# Mutating a nanobody against a KTSC domain protein

The target is a KTSC domain-containing protein from Methylococcaceae, possibly a single domain of it.

Target sequence: MPELSEPVAVVAEGAEFALLSYGDGSTYALRAKEEHSAVYFEGEERDAFLAEYESVKSQYPGYTADQVLAQLWDQGGYSWMAVHDDEL

Starting nanobody: EVQLVESGGGLVQAGGSLRLFCAASGFIIEDYPTAWLRQAPGKRREWVALITPSGRIMYAKSVKDRFTISRDNAKNTVSLQMNSLKPEDTAIYFCAKRNPFGFTGGESWGQGTQVTVSS

Modelled complex:
Amino acid sequence: MPELSEPVAVVAEGAEFALLSYGDGSTYALRAKEEHSAVYFEGEERDAFLAEYESVKSQYPGYTADQVLAQLWDQGGYSWMAVHDDEL
Amino acid sequence: EVQLVESGGGLVQAGGSLRLFCAASGFIIEDYPTAWLRQAPGKRREWVALITPSGRIMYAKSVKDRFTISRDNAKNTVSLQMNSLKPEDTAIYFCAKRNPFGFTGGESWGQGTQVTVSS
Repeated sequence: MPELSEPVAVVAEGAEFALLSYGDGSTYALRAKEEHSAVYFEGEERDAFLAEYESVKSQYPGYTADQVLAQLWDQGGYSWMAVHDDEL
Repeated sequence: EVQLVESGGGLVQAGGSLRLFCAASGFIIEDYPTAWLRQAPGKRREWVALITPSGRIMYAKSVKDRFTISRDNAKNTVSLQMNSLKPEDTAIYFCAKRNPFGFTGGESWGQGTQVTVSS
């Protein structure tokens, strides 16, 4: 489980959201802090998510970390894929 | 007023197909992420398929290659084609719209449509 190890990097973080990297970069997590929930990405899903993340940053260069990650959480639809911490 | 109305549910034999429809009013469906979710009796609600404003589509692993989400912007509808149905697909299916971060409610929901797959 990705939650059983420490993240190796904080790719982006604000007050409401964090994007974390685990292992040798094989797993990423988009975390919504107030929702106590995260989406975990590996393989093709990770690559697709990271491409979208870079696209949002490029499209909105003045956005804070929270704004970029909120765009993905809401407009990217990732909130529906999230697992609450109590569920695992 | 934002409304989502699901239709197309029913009783079908295992291996069969159904097509669900979600009619949206009060918002332009292509401007917001929309999803199909389902809930079986005694189980937590789970997402099934989603489509984003940019047209990106994602499926839950359990339905990938069997279900197809599509959006008709002219009719302001989202649909779900469900093929190779299994008894495990029995659930109430809901159409949902994601609200922007910071909005009250987070999501808007329809009333749901029952899908029953008999073995």

The site is largely helical. The nanobody initially surrounds target W80, covers neighbouring Y78 and M81, and forms salt bridges with target E52, D74 and E87. Numbering is sequential along each chain and follows no antibody scheme. All structures and binding effects here are inferred by computation, not observed.

## Step 1: R56Y and R98K

Binder R56, in CDR2, pairs with target E52 and hydrogen-bonds to Y78. R98, in CDR3, pairs with target D74 and contacts S79 and W80. Replacing both is predicted to weaken binding, so the start remains the reference, the best design so far. No reliable pose emerges to apportion the loss.

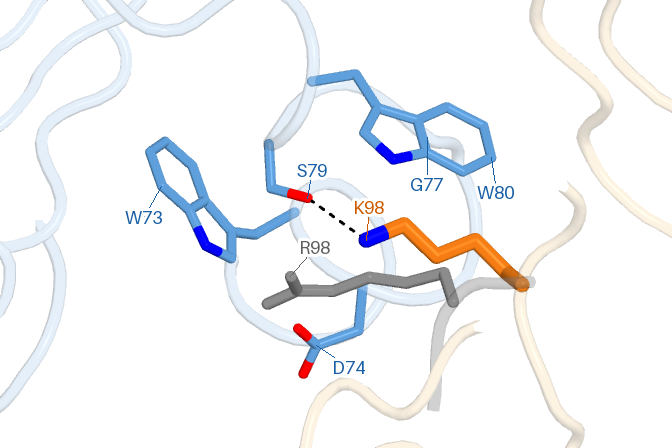
R98K near target D74, S79 and W80, with the old side chain gray, the new one orange and target residues blue. Each close-up shows one of several predicted models, with close polar atoms joined by dashes; a bond that most other predictions lack is treated as absent in the text.

## Step 2: A35I and E107D

Binder A35 and E107 both lie against target W80, and E107 also hydrogen-bonds to it. Predicted binding is greatly reduced. The placement is uncertain, but branched isoleucine may crowd the tryptophan.

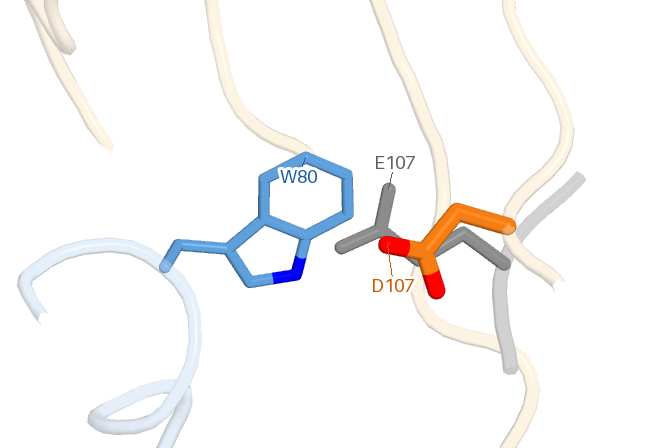
E107D beside target W80.

## Step 3: M58F and N99D

Binder M58 rests on target Y78 and M81, while N99 grazes target D74. Predicted binding is essentially unchanged, and neither mutation is kept. F58 keeps methionine's partners, D99 has no stable contact, and binder F101 loses its contacts with target E16 and F17 and its backbone hydrogen bond to D74.

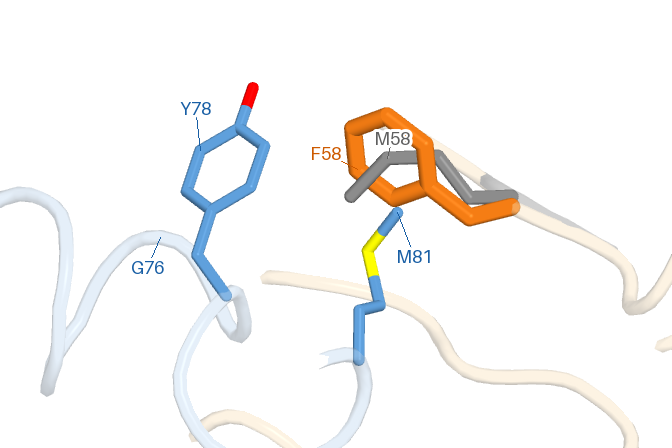
M58F with target G76, Y78 and M81.

## Step 4: P33R and L50H

Binder P33, in CDR1, touches target Q75 and W80, and L50 touches target G77 and W80. The pair is predicted to weaken binding sharply. There is no dependable pose; these snug, nonpolar positions may not accommodate larger polar groups.

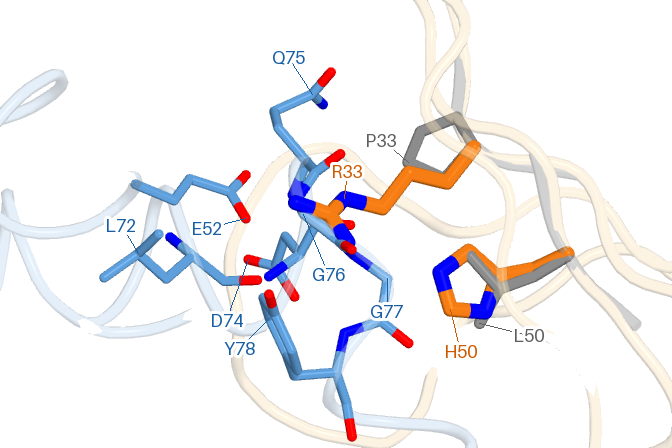
P33R and L50H overlaid on the reference pose, near target Q75, G76 and G77.

## Step 5: P33Y

Only the proline against target Q75 and W80 changes. Predicted binding is much reduced, with no convincing placement. A tyrosine may be too bulky here, or the loop may need proline's rigidity.

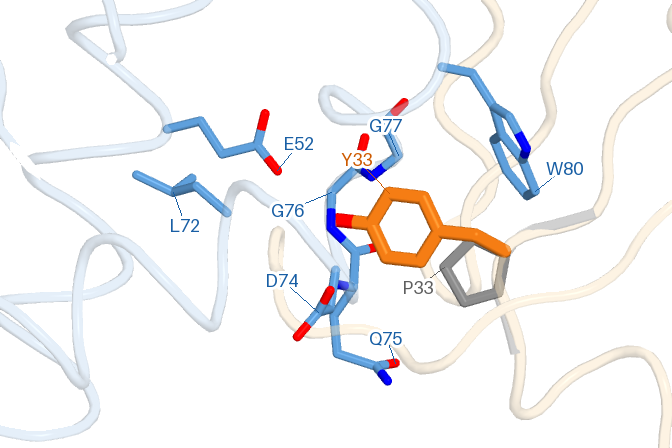
P33Y overlaid on the reference pose, near target Q75, G76 and W80.

## Step 6: R56Y

This step replaces just the arginine linking the binder to target E52 and Y78. It is predicted to weaken binding severely. The complex is poorly defined, which suggests that this reference depends on the salt bridge.

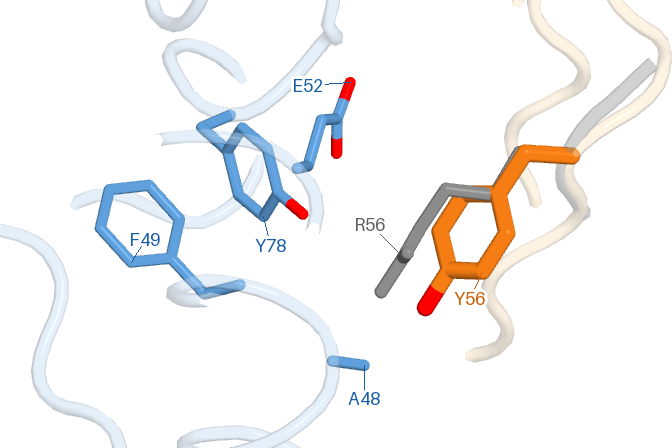
R56Y overlaid on the reference pose, near target A48, E52 and Y78.

## Step 7: R98K and E107D

Both mutations shorten a side chain while keeping its charge. R98 contacts target D74, S79 and W80, and E107 contacts target W80. Predicted binding is improved, and this becomes the reference.

K98 retains its neighbours but gives up the salt bridge, D107 keeps the hydrogen bond to W80, and binder F101 trades target A70 for W73. Smaller groups may fit better around the indole, though neither mutation can be credited alone. Their earlier partners, R56Y and A35I, now look the likelier causes of those losses.

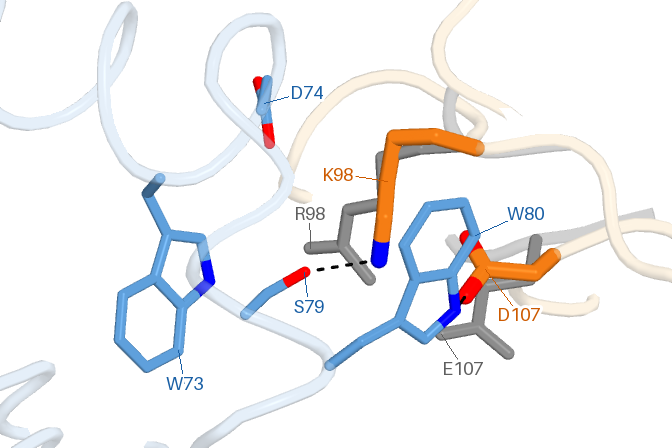
R98K and E107D with target W73, D74, S79 and W80.

## Step 8: K97V

Binder K97 only brushes target W80. Valine leaves predicted binding about the same and is not carried forward. It is just as peripheral, and contacts lost by binder T52 and F101 seem to cost little.

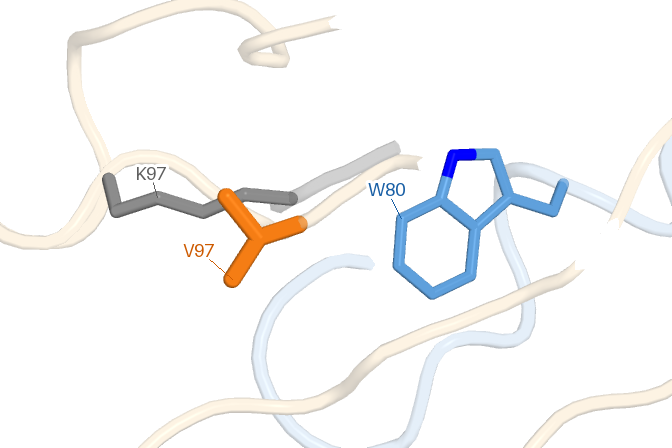
K97V near target W80.

## Step 9: P33Y

The proline by target Q75 and W80 is replaced again, now with K98 and D107 present. Predicted binding is greatly reduced. Again no pose is trustworthy, consistent with a need for a compact or rigid residue.

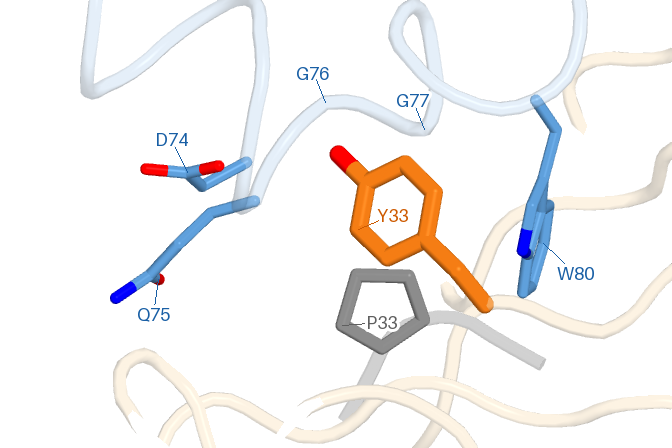
P33Y with target Q75, G76, G77 and W80.

## Step 10: R56Y and G105P

Binder R56 still bonds to target E52 and Y78, whereas G105 makes no lasting contact. Together the mutations are predicted to weaken binding substantially. No clear pose results; proline might distort CDR3 on top of the lost salt bridge.

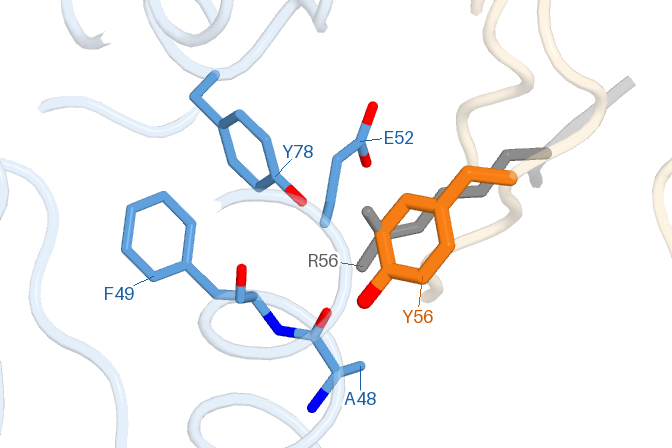
R56Y with target A48, F49, E52 and Y78.

## Step 11: R56Y

Tyrosine replaces the partner of target E52 and Y78, with binder G105 left in place. Predicted binding is again far lower and the placement unresolved. R56Y therefore suffices for a large loss on this reference.

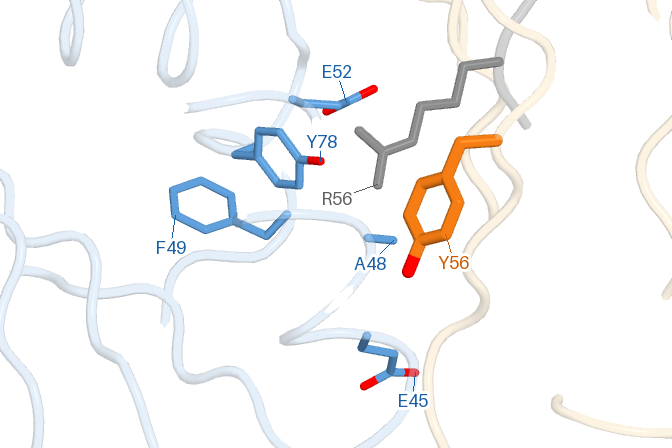
R56Y with target E45, A48, E52 and Y78.

## Step 12: M58F

The methionine on target Y78 and M81 now changes by itself. The mutation is predicted to strengthen binding and joins the reference.

The pose shifts, and F58 reaches target F41, E45, A48 and F49 as well as Y78 and M81. Its flat ring plausibly fills this partly aromatic pocket better than flexible methionine. Binder S54 gains a hydrogen bond to target E52, and L50 meets target Y78. P33 moves from target Q75 and W80 to G76, and binder L37 leaves W80. Step 3 included N99D and lacked K98 and D107, and either difference could explain its flat result.

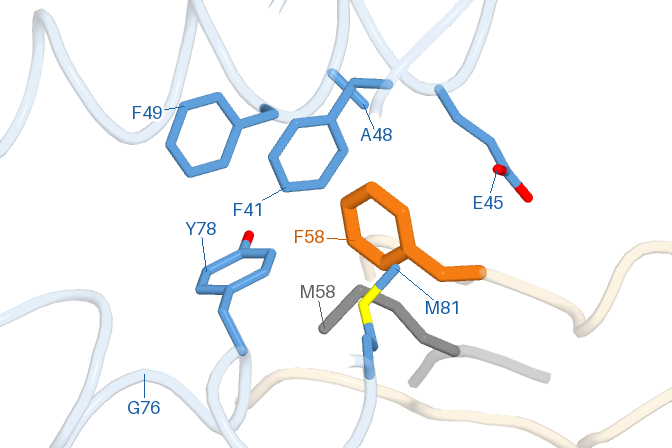
M58F among target F41, E45, A48, F49, Y78 and M81.

## Step 13: S54K and P100N

Binder S54 hydrogen-bonds to target E52, and P100 skims target Q75. Predicted binding is reduced. K54 bonds to target S55 instead, N100 stays marginal, and binder N99 loses a backbone hydrogen bond to Q75. Removing proline may loosen CDR3, but the two effects cannot be separated.

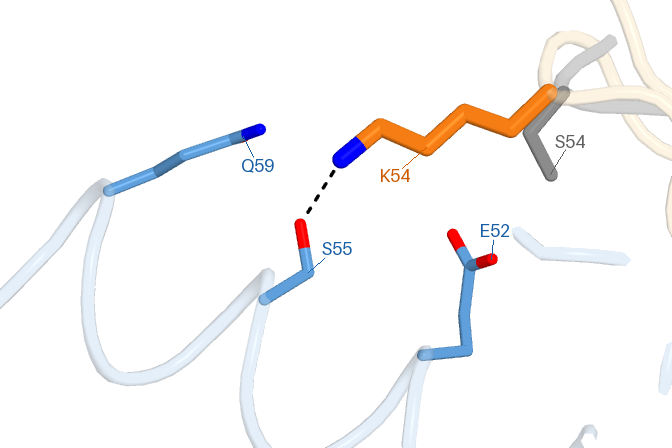
S54K with target E52, S55 and Q59.

## Step 14: T52K and F101T

Binder T52 lightly touches target E52, G76 and Y78, while F101 lies on target Q75 with a backbone hydrogen bond. The pair is predicted to weaken binding.

K52 gains a salt bridge to target E52 and a hydrogen bond to the G76 backbone. However, binder S54 loses E52, L50 leaves target G77 and Y78 for M81, and T101 retains only the backbone bond. The lost packing may outweigh the new polar contacts.

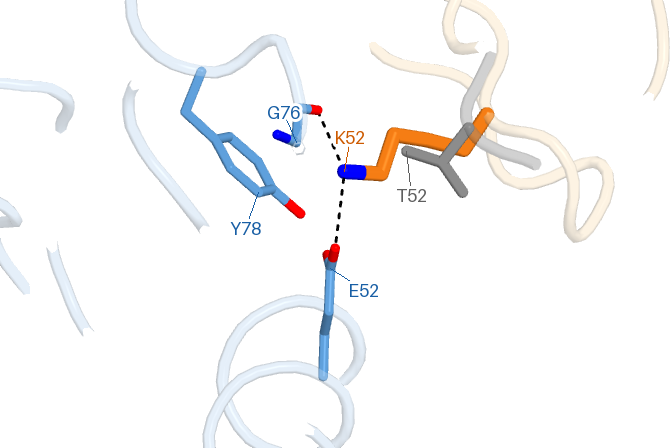
T52K with target E52, G76 and Y78.

## Step 15: K98Q and N99D

Binder K98 lies along target G77 and W80 and hydrogen-bonds to S79; N99 has a backbone hydrogen bond to target Q75. Predicted binding is sharply reduced. Q98 keeps the same partners, but D99 disengages. Removing a positive charge and adding a negative one probably suits this acidic target poorly.

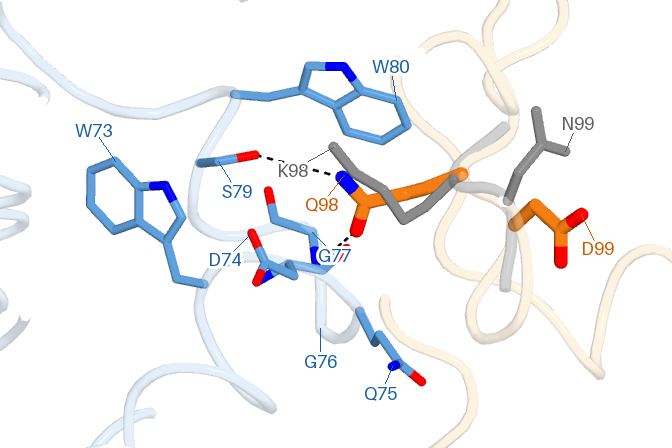
K98Q and N99D with target D74, Q75, G77, S79 and W80.

## Step 16: S54R and R56Y

Both binder residues engage target E52, S54 by a hydrogen bond and R56 by a salt bridge, and R56 also touches target A48. Predicted binding is greatly improved, making this the reference.

R54 hydrogen-bonds to target S55, and Y56 lies across target A48, A51 and E52. The shifted pose may offer the ring a flat, alanine-lined helix face, while R54 may replace the positive charge lost nearby. Neither mutation is tested alone on this background.

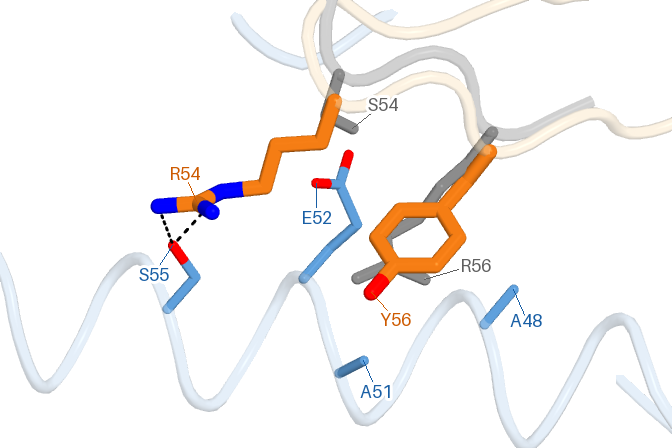
S54R and R56Y with target A48, A51, E52 and S55.

## Step 17: N99L

Binder N99 makes a backbone hydrogen bond to target Q75. Leucine is predicted to weaken binding, so asparagine stays. L99 merely grazes Q75, suggesting that the side chain helps position the loop's backbone.

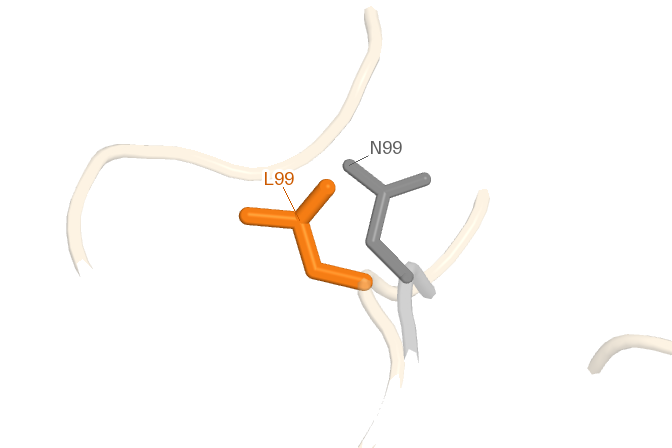
N99L in the binder.

## The resulting design

The best design comes from step 16 and carries S54R, R56Y, M58F, R98K and E107D. Its predicted binding is greatly improved over the start, and its interface is modelled with confidence.

Final sequence: EVQLVESGGGLVQAGGSLRLFCAASGFIIEDYPTAWLRQAPGKRREWVALITPRGYIFYAKSVKDRFTISRDNAKNTVSLQMNSLKPEDTAIYFCAKKNPFGFTGGDSWGQGTQVTVSS

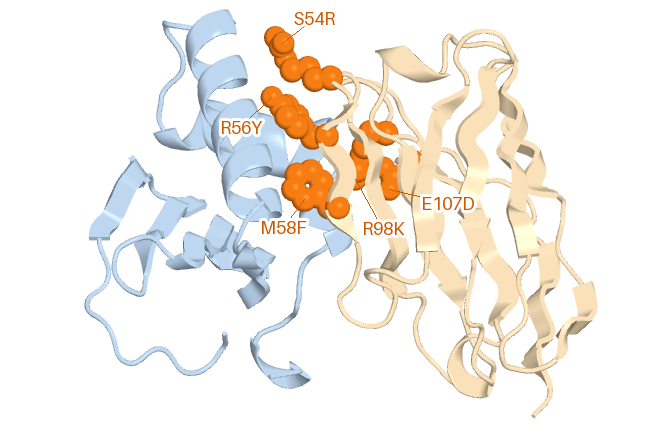
The final complex, with the target pale blue, the binder pale orange and side chains that differ from the start as orange spheres.

## What this target wants from a binder

The predictions favor a close enclosure of target W80: small A35 and A96, hydrophobic W47 and L50, K98 alongside, and D107 as a hydrogen-bond partner. They also favor aromatic rings in CDR2, with F58 in the pocket by target F41, F49 and Y78, and Y56 on the adjoining helix. That tyrosine is favored only in the design that also has F58 and R54; before those changes, arginine is preferred.

Polar contacts complete the modelled interface. Binder R44 and K64 pair with target E87 and E45, binder T52 and R54 hydrogen-bond to target E52 and S55, and binder N99 and F101 make backbone hydrogen bonds to target Q75.

The predictions disfavor bulk at binder position 33 and leucine at 99. Less certainly, since the mutations come in pairs, they argue against enlarging A35, making L50 polar, trimming F101 or making positions 98 and 99 jointly more acidic.